# Substitutions in a minibinder against NifW

The target was the nitrogenase-stabilizing/protective protein NifW from Gammaproteobacteria.

Target sequence: MEQALDYFEIGYESKFINEHRSQIVKRFNGNLILAKPDDWFAARRTLKNAYCKVQRSQFTKETRQACRGCTTCQRC

Starting minibinder: NPPFTEEEIQEKAFAASIRKLKEGIPPAAIIVAAEVILEGGNRDELIARVREALKREGFSEEIINRTVKTVKEVLN

Predicted structure:
């Protein structure tokens, strides 16, 4: 997993990946089937979006407070 | 040998899908094949169902053949 994210130049946190590995890979595989990317750029977009959705899902559940700078959330 | 867990199979499928993208195979084809394999069955049934699923997804015969070759390597 990490090697693929490095290949696509997608930022990640090792702790987060280790804590949510199964959920992340399932979302990656599902989104790859739906989007059917056929090049590096399309695959990168698919995987980055999937990773960001997992991150947002976890933050929403844990804190429930809205991101105070939601219009400035640029790390996804 | 103990069977691989579903999580291990999904991560192996993800890694293979990205490796094969570098060779020109769409990741979706590899992942669809892996999901067929997870359903279980004998080797010949699995190979036939992989071909059918890939045809349904609209992949070319060349992509289907290359994906099936990869599946045969995994099943050996």
């Amino acid at each position: 997993m990490e090697q693929a994210l490095d290949y696509f130049e997608i930022g990640y946190e090792s702790k987060f990946i280790n804590e949510h590995r199964s959920q992340i890979v399932k979302r990656f595989n599902g989104n790859l089937i739906l989007a059917k990317p056929d090049d590096w750029f399309a695959a990168r977009r698919t995987l980055k979006n999937a990773y960001c959705k997992v991150q947002r899902s976890q933050f929403t559940k844990e804190t429930r407070q809205a991101c105070r700078g939601c219009t400035t959330c640029q790390r996804c | 040998n103990p069977p691989f867990t579903e999580e291990e199979i999904q991560e192996k499928a993800f890694a293979a899908s990205i490796r094969k993208l570098k060779e020109g195979i769409p990741p979706a084809a590899i992942i669809v094949a892996a999901e067929v394999i997870l359903e279980g069955g004998n080797r010949d049934e699995l190979i036939a169902r992989v071909r059918e699923a890939l045809k349904r997804e609209g992949f070319s015969e060349e992509i289907i053949n290359r994906t099936v070759k990869t599946v045969k390597e995994v099943l050996n």

All structures and binding effects described here were computed, not measured.

## Design 1: E7D and I18F

In the binder's first helix, Glu7 lay against target Ser22, and Ile18 against target Ala4 and Phe8. With E7D and I18F, the design underperformed the starting binder in silico by a wide margin. No reliable binding arrangement emerged. Phenylalanine may have crowded the hydrophobic patch, or the shorter aspartate may have been responsible.

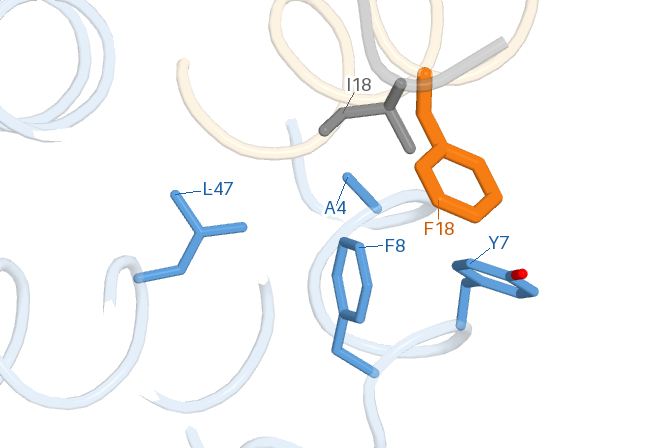
I18F overlaid on the earlier pose near target Ala4, Tyr7 and Phe8, with the old side chain gray, the new one orange and target residues blue. Each close-up shows one of several predicted models, with close polar atoms joined by dashes; a bond that most other predictions lack is treated as absent in the text.

## Design 2: Q10L and F59M

Binder Gln10 touched target Lys26 and shared a backbone hydrogen bond with target Asn29, while Phe59, in a binder loop, met target Lys36. Q10L with F59M greatly underperformed in silico, leaving the placement uncertain. Leucine may have suited its polar surroundings poorly, although methionine also removed an aromatic ring.

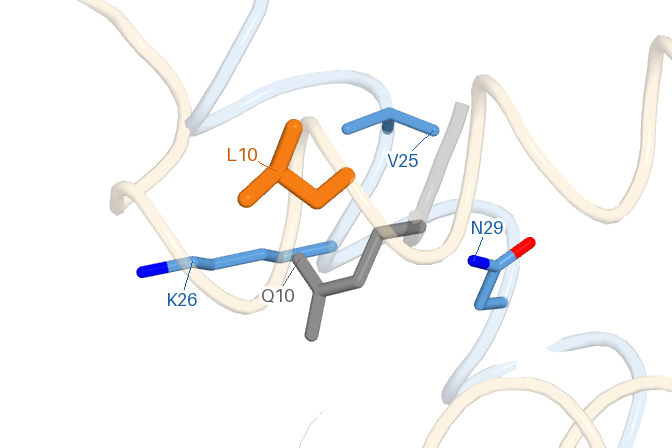
Q10L overlaid on the earlier pose, with target Val25, Lys26 and Asn29.

## Design 3: Q10R and F14T

Q10R replaced the same glutamine. F14T replaced a first-helix ring nestled among target Met1, Ala4, Val25, Phe28, Leu32 and Leu47. In silico, the pair underperformed severely and gave no dependable complex. Threonine probably could not fill that hydrophobic pocket, and arginine may have been repelled by target Lys26.

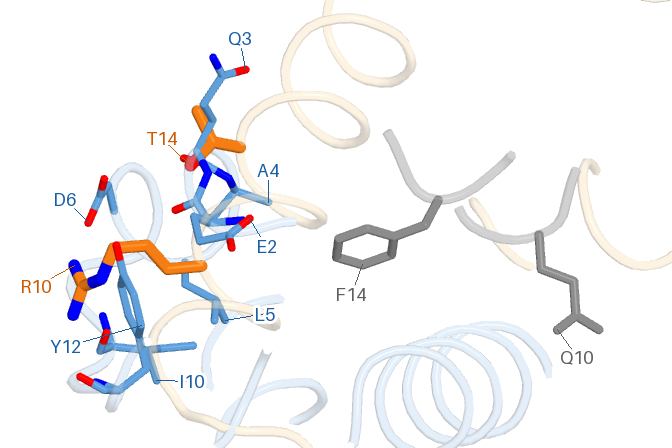
F14T and Q10R overlaid on the earlier pose, with target Glu2, Gln3, Ala4 and Leu5.

## Design 4: F14M and A28F

F14M altered the pocket residue again, and A28F enlarged a second-helix alanine that touched target Lys36. This design fell far short in silico, with no credible pose. Flexible methionine may have been a poor replacement for a rigid ring, or position 28 may have lacked room.

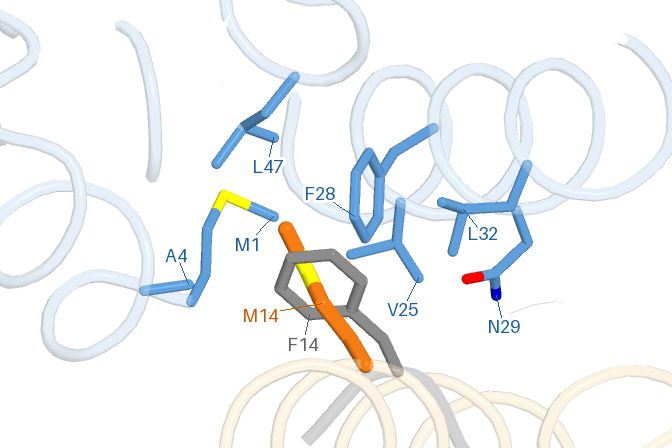
F14M among target Met1, Ala4, Val25, Phe28 and Leu32.

## Design 5: E7D and K22Y

E7D shortened the glutamate beside target Ser22, while K22Y replaced a first-helix lysine resting on target Tyr7. The starting binder far outperformed this design in silico, and the variant could not be placed reliably. Aspartate favors helices less than glutamate and may have hurt both designs containing it, but it was never tested alone.

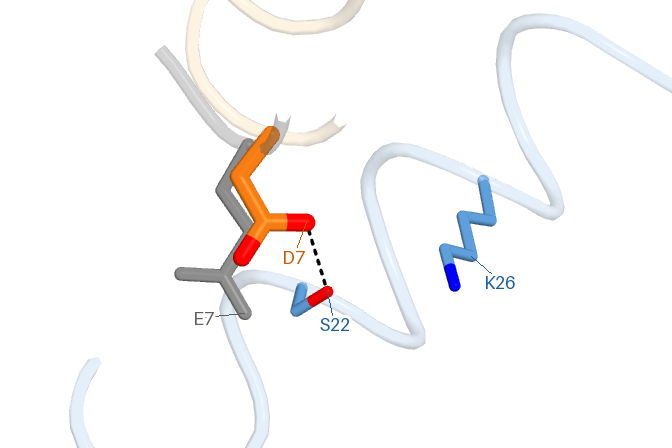
E7D beside target Ser22 and Lys26.

## Design 6: F14L and K22R

F14L changed the ring in the hydrophobic pocket, and K22R the lysine on target Tyr7. The design underperformed in silico. Binder Arg22 still met Tyr7, and Leu14 kept target Met1, Ala4 and Phe28 but lost Val25, Leu32 and Leu47. Binder Glu11 gained a hydrogen bond to the backbone of target Met1, apparently too little to offset a less completely filled pocket.

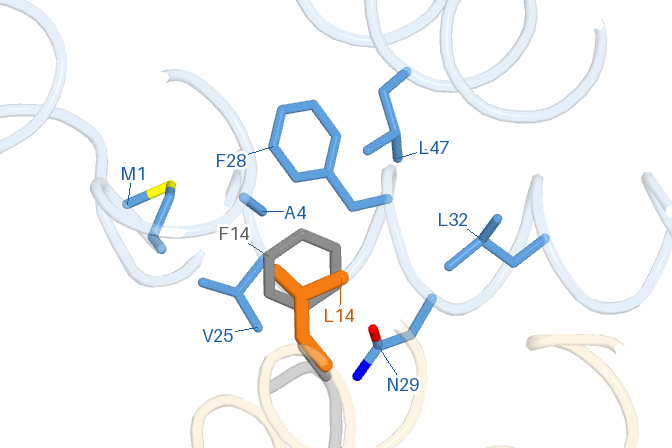
F14L with target Met1, Ala4, Val25, Phe28, Leu32 and Leu47.

## Design 7: Q10N and E11S

Q10N shortened the glutamine next to target Lys26 and Asn29. E11S replaced its neighbor, which formed a salt bridge with target Arg21 but also sat near the like charge of target Glu2. Heavy underperformance followed in silico, without a trustworthy pose. Serine cannot form a salt bridge, and both new side chains may have been too short.

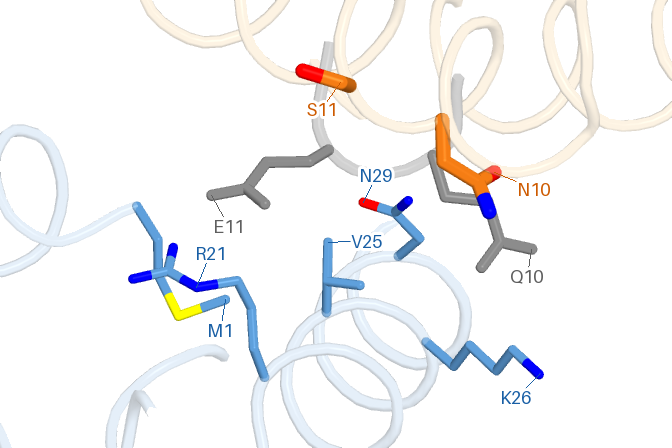
Q10N and E11S overlaid on the earlier pose, with target Arg21, Lys26 and Asn29.

## Design 8: E7I and I18V

E7I removed the charge beside target Ser22, and I18V trimmed the isoleucine on target Ala4 and Phe8. Together they underperformed in silico. Both new residues kept those partners, and binder Val18 also reached target Tyr7, so the contacts did not explain the decline.

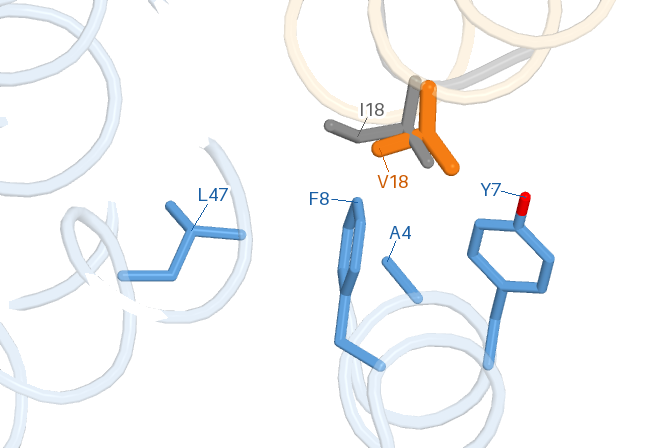
I18V near target Ala4, Tyr7, Phe8 and Leu47.

## Design 9: I18N and A28L

I18N put a polar amide in place of that isoleucine, while A28L enlarged the alanine against target Lys36. The result underperformed badly in silico and had no well-defined pose. Burying an amide against hydrophobic residues is generally costly, though crowding at position 28 was also possible.

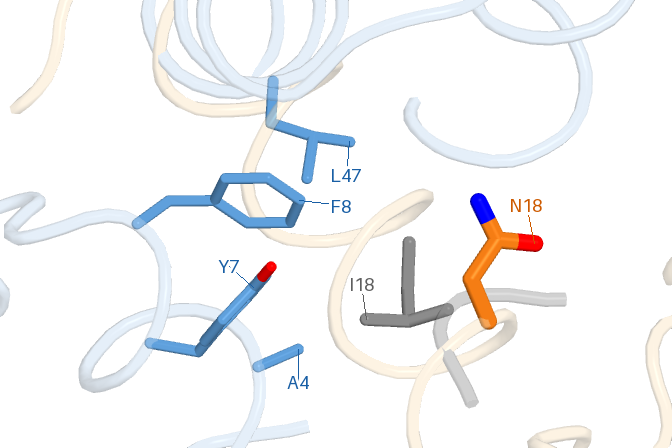
I18N overlaid on the earlier pose, with target Ala4, Tyr7 and Phe8.

## Design 10: L21Y and I31K

Binder Leu21, in the first helix, touched target Phe8, and Ile31, in the second, lay across target Asn29, Leu32 and Ile33. L21Y with I31K underperformed sharply in silico, and no convincing complex formed. Tyrosine may have been too bulky, and lysine would have brought a charge onto a largely nonpolar surface.

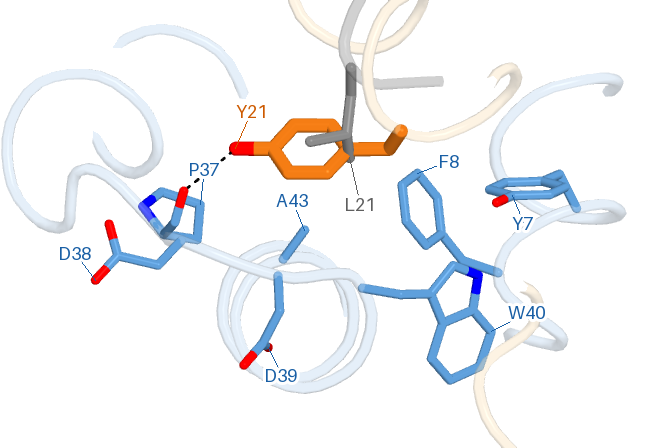
L21Y with target Tyr7, Phe8, Trp40 and Ala43.

## Design 11: I9L and L21D

I9L changed a first-helix residue with no lasting target contact, and L21D replaced the leucine on target Phe8. The starting binder, still the best design so far, greatly outperformed this one in silico. The variant's pose was unresolved, perhaps because aspartate put a charge against an aromatic surface.

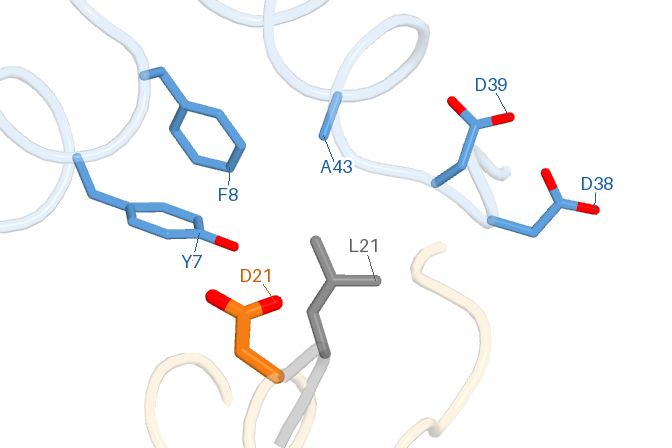
L21D overlaid on the earlier pose, with target Tyr7, Phe8, Asp38 and Asp39.

## Design 12: K20L and P27F

Binder Lys20, in the first helix, made no steady target contact, while Pro27, in the second, touched target Leu32. K20L with P27F outperformed the starting binder in silico, and both were carried forward.

The pose shifted. Binder Phe27 lay against target Pro37, Asp38 and Asp39 in a loop and Ala43 in a helix. Binder Gln10 gained a hydrogen bond to target Asn29, while binder Phe14 lost target Leu32 and Leu47. The ring's broader reach may have helped, but Leu20, though clear of the target, could have contributed by stabilizing the binder's helix.

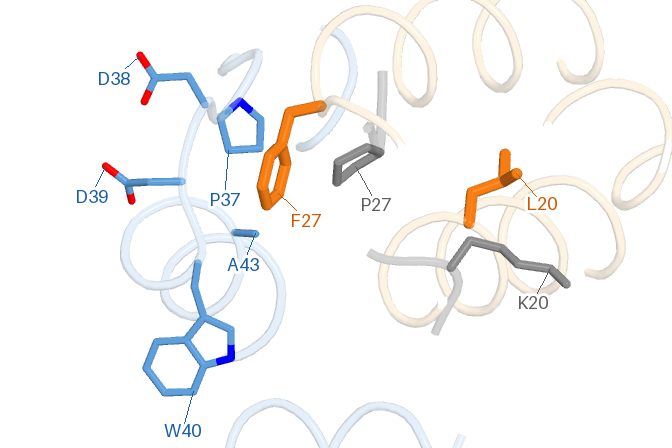
P27F, from the K20L/P27F design, with the old binder overlaid on the new pose near target Pro37, Asp38, Asp39 and Ala43.

## Design 13: A13Y and I31M

A13Y enlarged a first-helix alanine that grazed target Asn29, and I31M replaced the isoleucine now against target Leu32 and Lys36. In silico, this design greatly underperformed the best design so far and lacked a reliable pose. Tyrosine may not have fitted, or methionine may have packed less firmly than branched isoleucine.

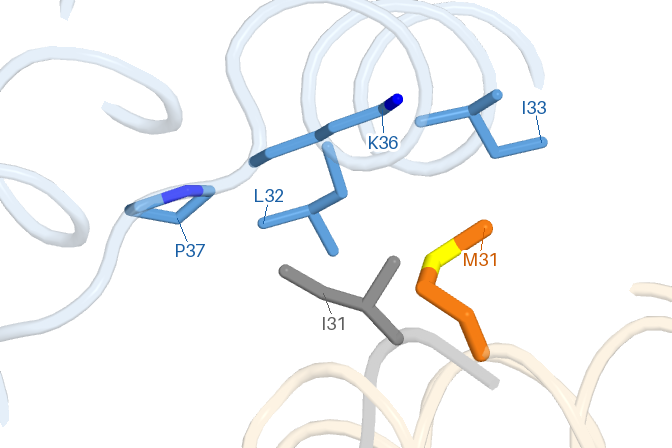
I31M with target Leu32, Ile33, Lys36 and Pro37.

## Design 14: E11K and S17K

E11K reversed the charge paired with target Arg21, and S17K lengthened a first-helix serine that just brushed target Leu32. The design underperformed drastically in silico, with its position left in doubt. Repulsion probably replaced the salt bridge, and binder Lys17 may have suited its hydrophobic neighbor poorly.

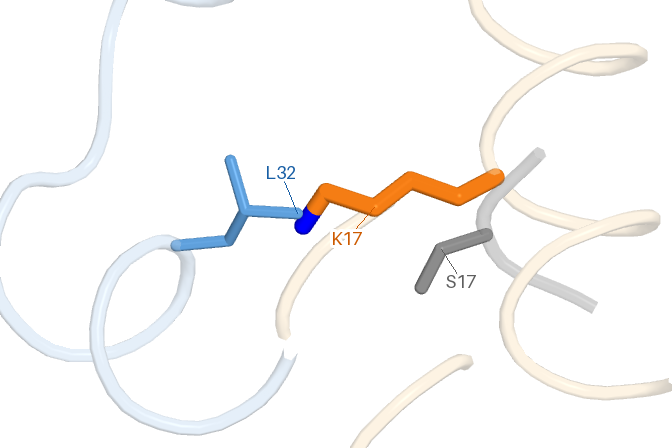
S17K beside target Leu32.

## Design 15: Q10E and F27A

Q10E charged the glutamine at target Lys26 and Asn29, while F27A removed the ring along the target's loop. The best design so far outperformed this pair in silico. Binder Glu10 kept the glutamine's contacts, but Ala27 touched only target Asp38, and a salt bridge between binder Glu35 and target Lys36 disappeared. Reduced packing or the added charge could have been responsible.

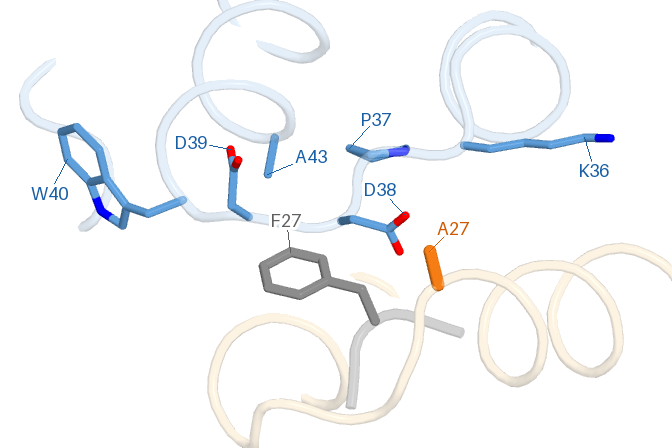
F27A with target Pro37, Asp38, Asp39 and Ala43.

## Design 16: A15E and L21A

A15E changed a first-helix alanine without steady target contact, and L21A shortened the leucine on target Phe8. This design outperformed the best design so far in silico, and both substitutions were kept.

Binder Ala21 packed against target Tyr7 and shared a backbone hydrogen bond with it. Binder Phe27 traded target Pro37 for Trp40, and binder Ile31 picked up Pro37. The smaller side chain may have allowed a closer approach, although an indirect effect of Glu15, which stayed off the target, could not be excluded.

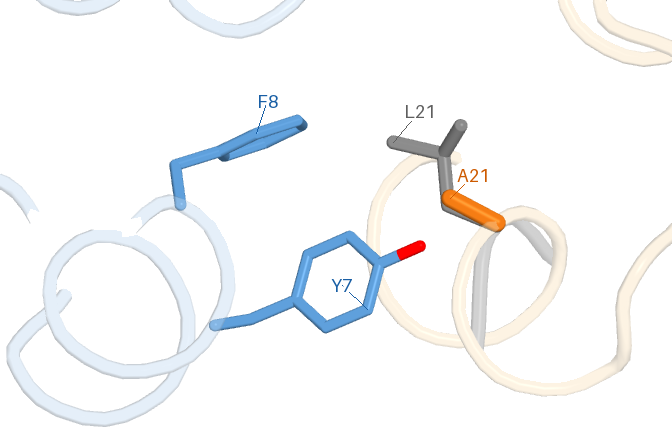
L21A beside target Tyr7 and Phe8.

## Design 17: N1G and F27P

N1G changed the binder's first residue, which had no steady target contact. F27P restored proline in place of the ring on target Asp38, Asp39, Trp40 and Ala43. In silico, the design roughly matched the best design so far, and neither substitution was kept. Binder Pro27 touched only target Asp38, and binder Ala21 lost target Tyr7. These losses did not account for the tie, which suggested that the ring was dispensable in this background.

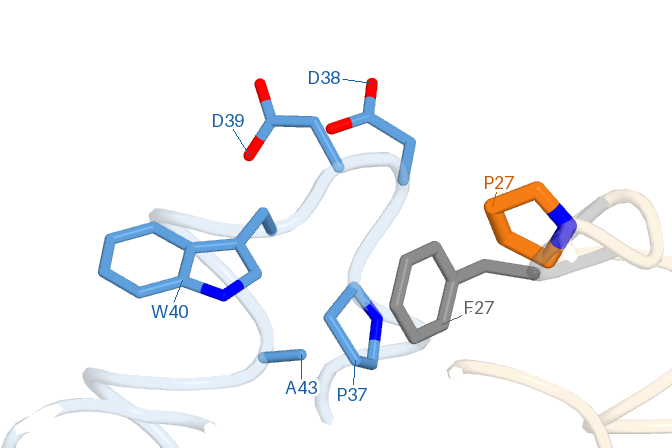
F27P with target Asp38, Asp39, Trp40 and Ala43.

## The final design and the target's preferences

Design 16 was the best overall. Carrying A15E, K20L, L21A and P27F, it far outperformed the starting binder in silico, with a confidently predicted interface.

Final sequence: NPPFTEEEIQEKAFEASIRLAKEGIPFAAIIVAAEVILEGGNRDELIARVREALKREGFSEEIINRTVKTVKEVLN

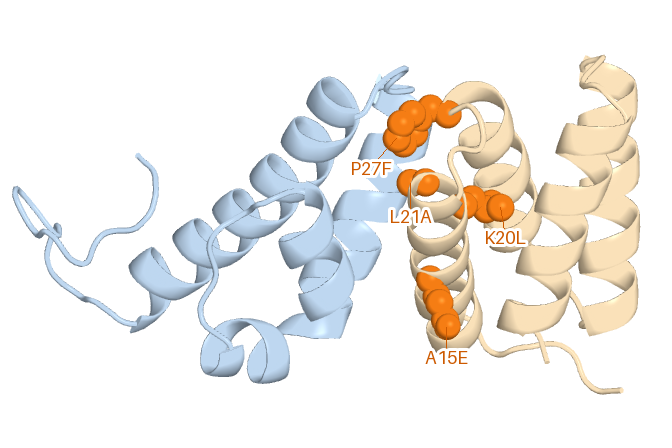
The final complex, with the target pale blue, the binder pale orange and side chains that differ from the start as orange spheres.

Because substitutions came in pairs, preferences at single positions remained inferences. The predictions favored a hydrophobic core of binder Phe14 against target Met1, Ala4, Val25 and Phe28, with Ile18 on target Ala4 and Ile31 on target Leu32, Lys36 and Pro37. Alongside it, they favored binder Gln10 hydrogen-bonding to target Asn29 and acidic Glu11 facing target Arg21. A small residue at binder position 21 suited target Tyr7, with binder Lys22 beside it. At position 27, phenylalanine covered more of the target, but proline did about as well in the last design.

The predictions argued against smaller or more flexible residues at binder position 14, polar or charged ones at 18 and 31, and loss of the acid at 11. Designs with aspartate at 7 or 21, or added bulk at 13, 17, 18, 21 or 28, also fared poorly in silico.